Researcher: The target is a bacterial Trm112 family protein. Its site combines helices and loops, with hydrophobic side chains bordered by charged ones.

Target sequence: MERVDPELVEILVCPKTRENVELASVEIVEKINQAISAKRIRNVDDQPVTEALQDGLIRDDGKIIYPIRDCIPVMLIGEGIPMDQLD

Starting nanobody: EVQLVESGGGLVQPGGSLRLSCTTSTSDFEILQNGWYRQAPGKQRELVASILSSGSTRYADSMKGRFTISRDNARNTVFLEMNNLTTEDTAVYYCNAFVLLPNYGYYLYWGQGTQVTVSS

How do they meet?

Modeller: Every structure and binding outcome here is predicted rather than measured. Numbering runs sequentially along each chain, without an antibody scheme. The binder's CDR1 and CDR2 loops face the target helix carrying E7, L8 and I11, while CDR3 reaches L12 and the stretch from I72 to I77.

Researcher: What happens with S56A and R58M in CDR2, plus F98Y and Y106R in CDR3?

Modeller: Predicted binding is greatly reduced, with no reliable pose. Originally, S56 hydrogen-bonds to target E7, R58 forms a salt bridge with D5, and both aromatic rings touch L12. Removing polar partners while putting charge on a hydrophobic patch offers several possible causes.

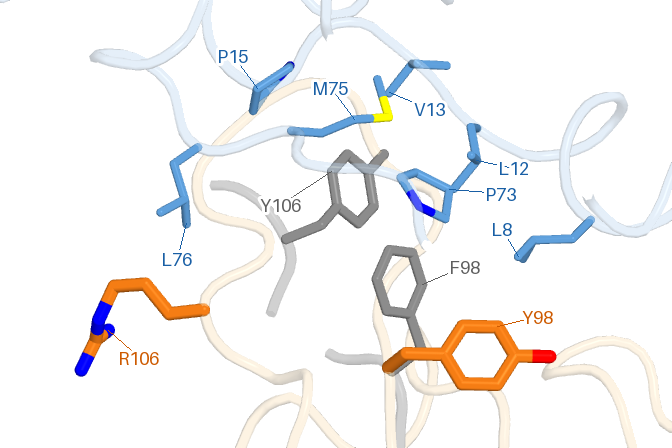
Y106R and F98Y are overlaid on the earlier pose near L8, L12 and M75, with old side chains gray, new ones orange and target residues blue. Here and below, any dashes link polar atoms that lie close in one sampled model; the discussion ignores those that don't recur across predictions.

Researcher: And Y104G with Y106I, both in CDR3?

Modeller: This candidate also has sharply reduced predicted binding and cannot be placed confidently. Y104 lies against target L76, and Y106 against L12, P15 and M75, so losing both rings may remove too much packing.

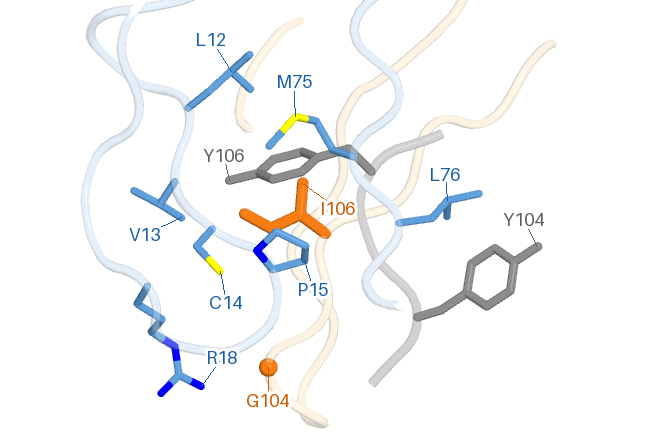
Y106I and Y104G are shown near target L12, P15, M75 and L76.

Researcher: What about R58P with Y106T?

Modeller: Predicted binding falls steeply, leaving the pose uncertain. Proline cannot keep the salt bridge to target D5, and threonine offers L12 and M75 little hydrophobic surface. Either could be responsible.

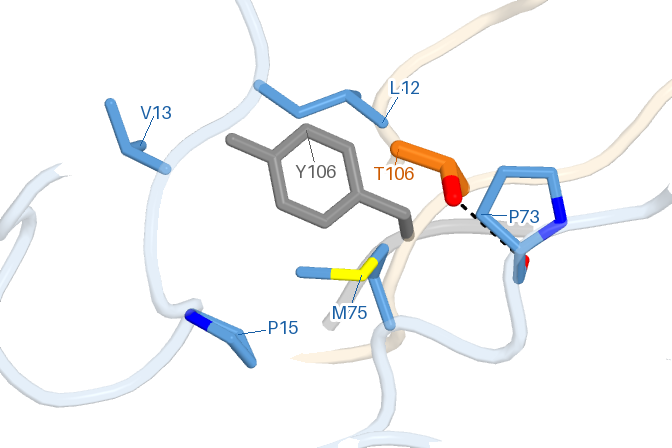
Y106T appears beside target L12, V13 and M75.

Researcher: What does F98D do alone?

Modeller: It greatly reduces predicted binding, and no dependable complex emerges. F98 sits against target L8, L12 and P73, where aspartate would probably bury an unpaired charge.

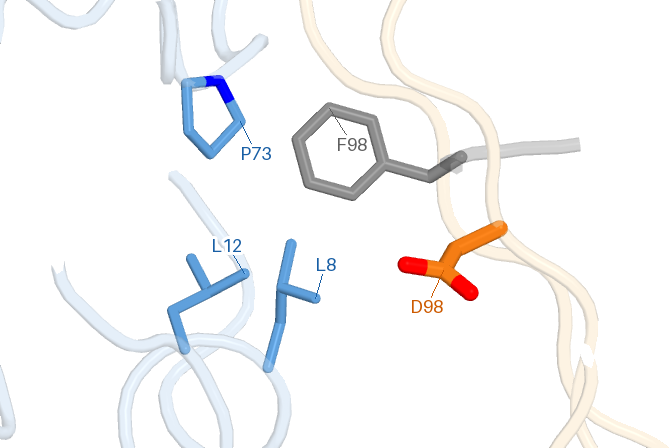
F98D is shown with target L8, L12 and P73.

Researcher: How about L32V in CDR1?

Modeller: Predicted binding is improved, so this becomes the template, the design that subsequent mutations build on. The shorter valine touches target I11 just as leucine does, while binder F98 loses contact with L12. These contacts don't explain the gain.

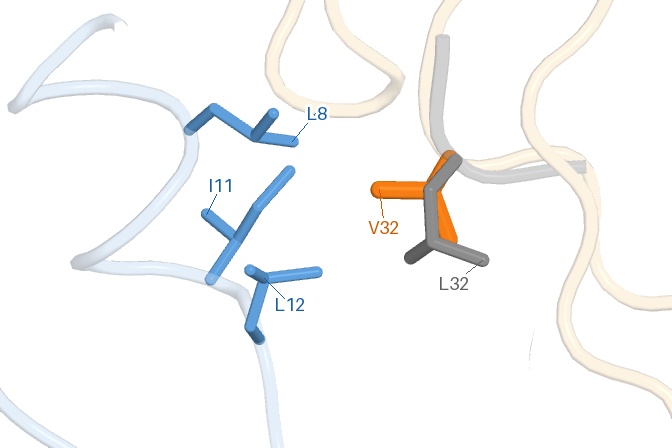
L32V appears near target L8, I11 and L12.

Researcher: Next, R58Y with F98Y?

Modeller: The pair reduces predicted binding. Y98 keeps target L8 and adds a hydrogen bond to the P73 backbone. However, R58's salt bridges to D5 and E7 give way to a glancing contact with E2, a loss that may outweigh the new bond.

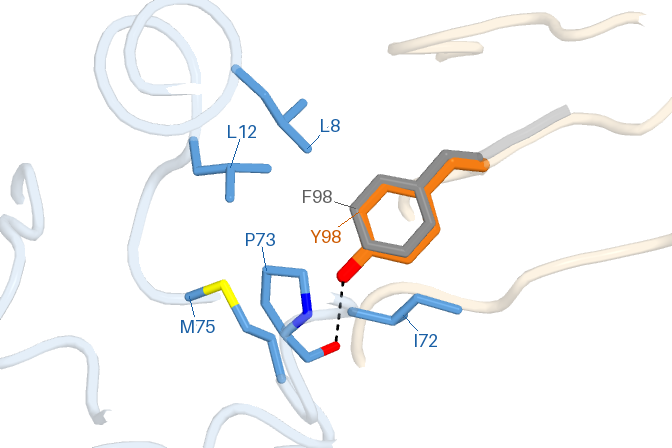
F98Y is shown among target L8, L12 and P73.

Researcher: And L100M with Y106H in CDR3?

Modeller: Predicted binding is much reduced, without a trustworthy pose. In the template, L100 touches target P15 and Y106 covers L12 and M75. The smaller, more polar histidine may suit that patch poorly, though its effect isn't isolated.

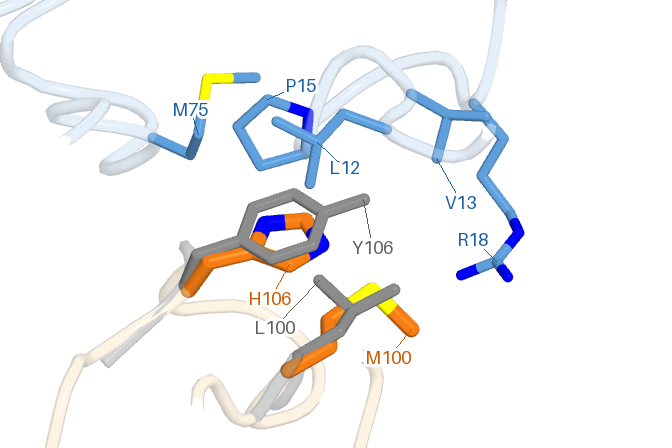
Y106H and L100M appear near target L12, P15 and M75.

Researcher: What about L52M in CDR2?

Modeller: It reduces predicted binding. Methionine retains leucine's contacts with target E7, L8 and I11 and adds D5, so contacts alone give no explanation. Leucine's branched, less flexible shape may fit better.

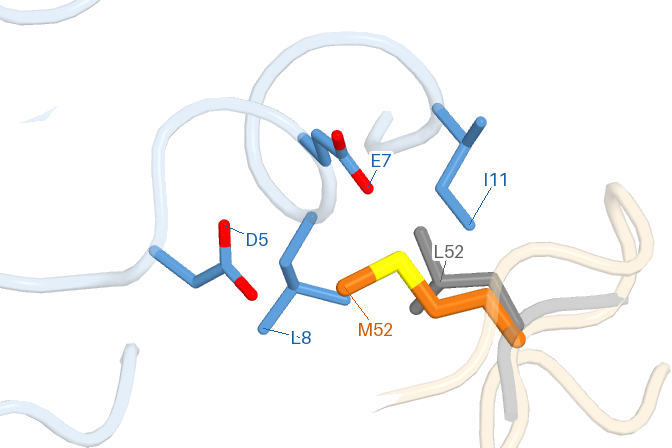
L52M is shown beside target D5, E7, L8 and I11.

Researcher: And L52Y together with Q33M in CDR1?

Modeller: Again, predicted binding is reduced. Residue 33 only grazes target L8 before and after. Y52 keeps the helix contacts and hydrogen-bonds to D5, so an extra bond doesn't guarantee a better candidate.

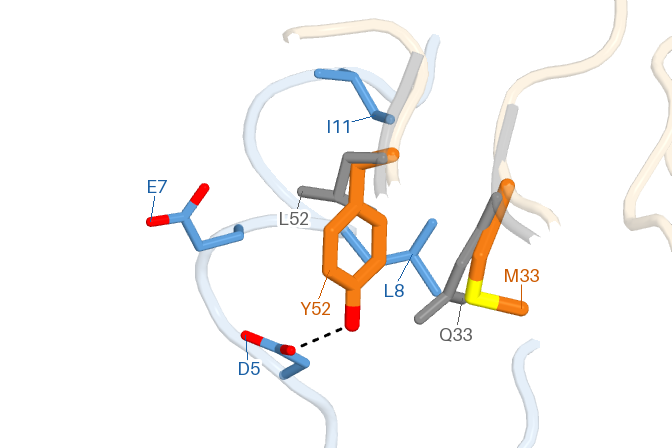
L52Y and Q33M appear with target D5, E7, L8 and I11.

Researcher: What do G105N and L108A do in CDR3?

Modeller: They improve predicted binding, and both enter the template. Where glycine only brushes the target, N105 rests on L76 and hydrogen-bonds to the I77 backbone. A108 skims I72, whereas L108 has no consistent contact.

The pose also shifts. Framework Y37 gains target D70 and I72, and R58 trades its D5 salt bridge for one with E2. Binder E30 loses target R18, and L52 loses I11. The benefit could come from either mutation or from this rearrangement.

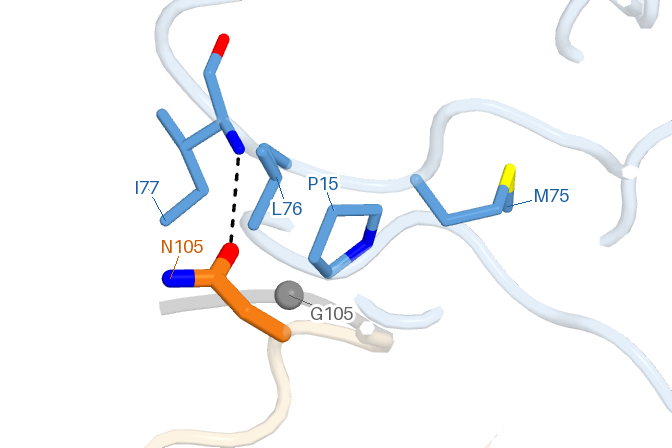
G105N is shown near target M75, L76 and I77.

Researcher: How does F98W fare?

Modeller: Predicted binding is severely reduced, and the placement becomes unreliable. F98 now nestles among target L8, L12, I72 and P73, a space probably too tight for tryptophan.

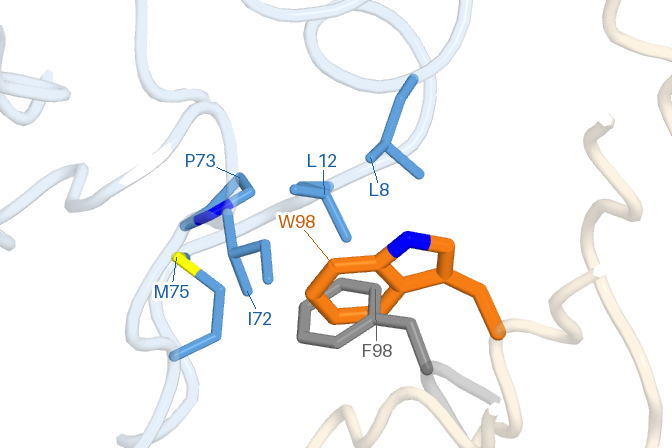
F98W appears among target L8, L12, I72 and P73.

Researcher: And Y106L?

Modeller: Predicted binding is essentially unchanged, and the template keeps tyrosine. Leucine preserves packing on target L12 and M75 and the backbone hydrogen bond with M75, and adds P73. Elsewhere, some contacts with E2 and R3 disappear as others form with D5, E7 and V13. Apparently this position can manage without a ring.

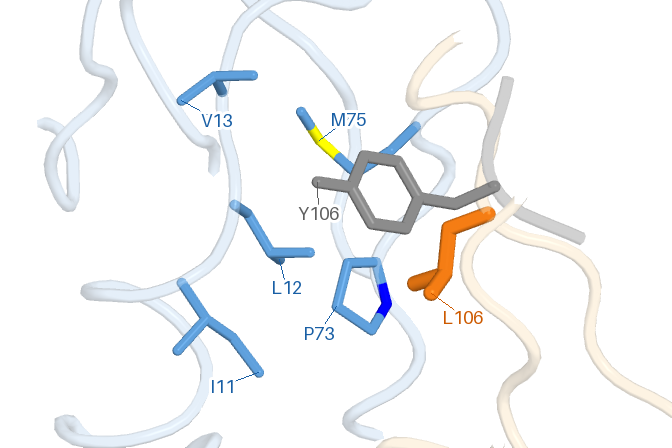
Y106L is shown with target L12, P73 and M75.

Researcher: What about L52S?

Modeller: This mutation reduces predicted binding. Serine hydrogen-bonds to target E7 but gives up leucine's packing on E7 and L8. Binder Y37 and R58 also lose polar bonds, and new contacts from Q33 and L47 seem not to compensate.

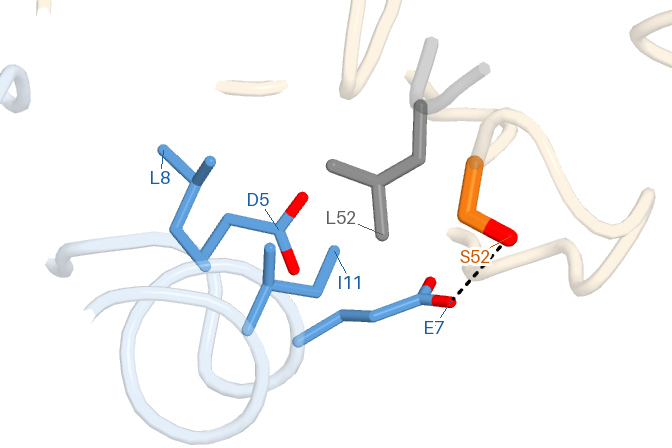
L52S appears beside target E7 and L8.

Researcher: Suppose S56T, Y59S, F98L and N105S come together?

Modeller: Predicted binding is reduced. T56 keeps the bond to target E7, and S59 loses only a faint touch on E2. The likelier costs are L98 missing L12 and I72, and S105 lacking the I77 hydrogen bond.

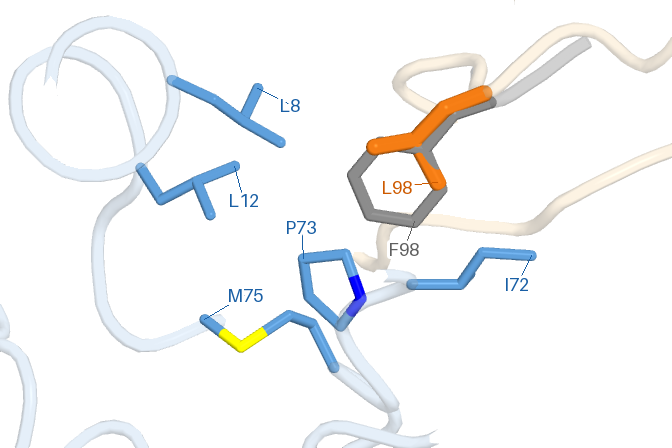
F98L is shown among target L8, L12, I72 and P73.

Researcher: And V32T, L52I, F98W and Y104S?

Modeller: Together they greatly reduce predicted binding, with no convincing pose. The template residues contact target I11, E7 and L8, the pocket around L12, and R18, respectively. F98W is damaging alone and may be sufficient here.

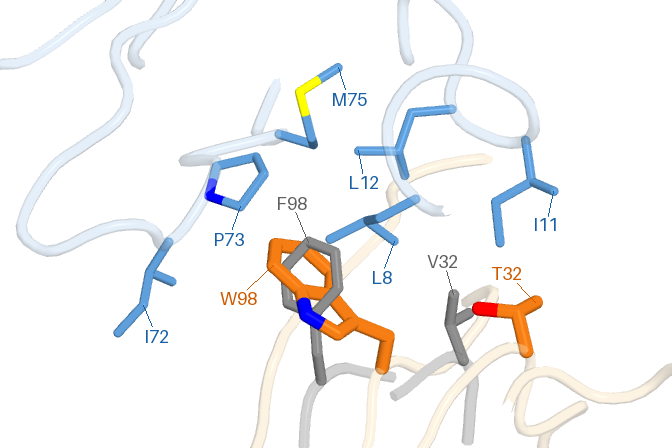
F98W and V32T appear near target L8, I11, L12 and P73.

Researcher: What does N105Y do?

Modeller: Predicted binding drops sharply. Tyrosine lies against target L76 and I77 but loses asparagine's bond to the I77 backbone. Neighbouring Y106 also loses its backbone bond with M75, suggesting that the bulky ring disturbs the loop's alignment.

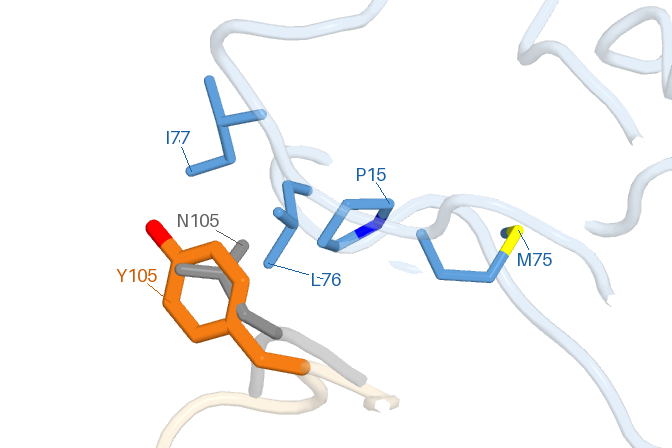
N105Y is shown beside target M75, L76 and I77.

Researcher: How about R58A with Y106R?

Modeller: Predicted binding is heavily reduced, and the complex is unresolved. Alanine cannot replace R58's links to target E2, R3 and D5, while R106 would bring charge to L12 and M75. Both plausibly hurt.

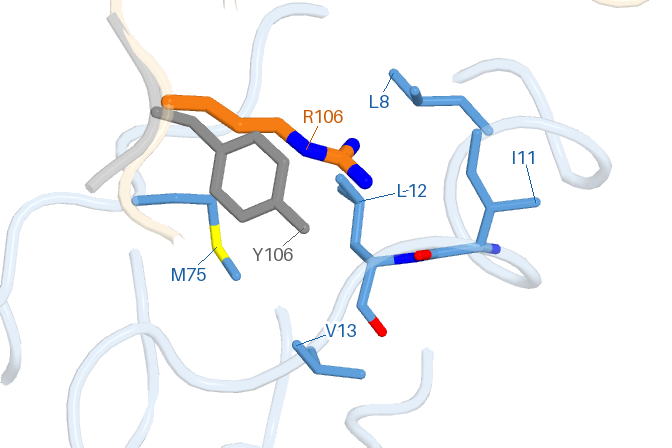
Y106R is overlaid on the earlier pose near target L12, V13 and M75.

Researcher: And V32I, Q33M, S54T and Y104G?

Modeller: Predicted binding is improved, and all are kept. I32 maintains contact with target I11, and M33 settles against L8, which glutamine only grazes. Position 54 in CDR2 has no stable contact either way, and G104 gives up tyrosine's packing on R18. Better hydrophobic coverage of the helix may explain the gain, but no mutation is isolated.

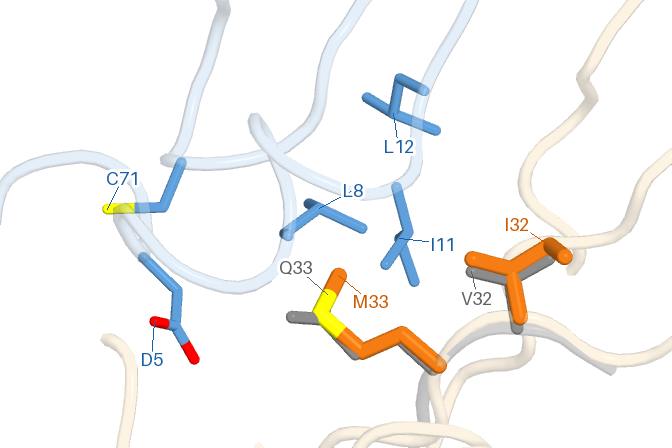
V32I and Q33M appear with target L8, I11 and L12.

Researcher: Which design comes out best overall?

Modeller: That last candidate, whose predicted binding is greatly improved over the start, with a confidently modelled interface. It carries L32I, Q33M, S54T, Y104G, G105N and L108A.

Final sequence: EVQLVESGGGLVQPGGSLRLSCTTSTSDFEIIMNGWYRQAPGKQRELVASILSTGSTRYADSMKGRFTISRDNARNTVFLEMNNLTTEDTAVYYCNAFVLLPNGNYYAYWGQGTQVTVSS

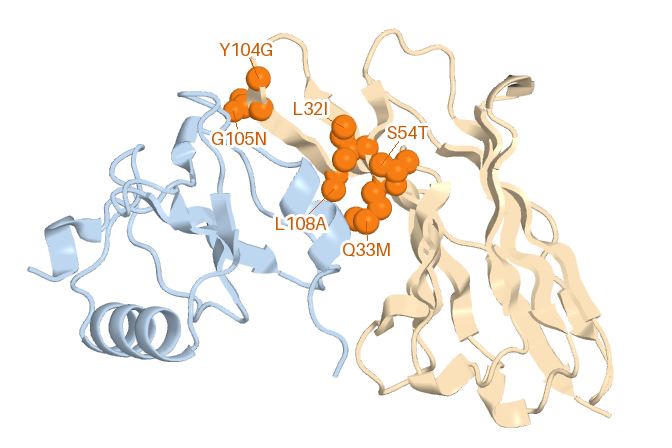
The final complex shows the target in pale blue and the binder in pale orange, with changed side chains as orange spheres.

Researcher: So what does this target want from a binder?

Modeller: The predictions favor a closely fitted hydrophobic centre. That means phenylalanine at binder position 98 against target L8, L12, I72 and P73, leucine at 52 against E7 and L8, and tyrosine or leucine at 106 against L12 and M75. Valine or isoleucine at 32 covers I11, and methionine at 33 covers L8, though its support comes only from a combination.

Around that centre, the favored design makes polar links from N105 and Y106 to the target backbone at I77 and M75, from R58 to E2 and R3, from S56 to E7, and from framework Y37 and R45 to D70.

The predictions argue against aspartate or tryptophan at 98, tyrosine at 105, and methionine or serine at 52. Replacing R58 or putting polar or charged substitutes at 106 also looks unfavorable, although those changes appear only alongside others.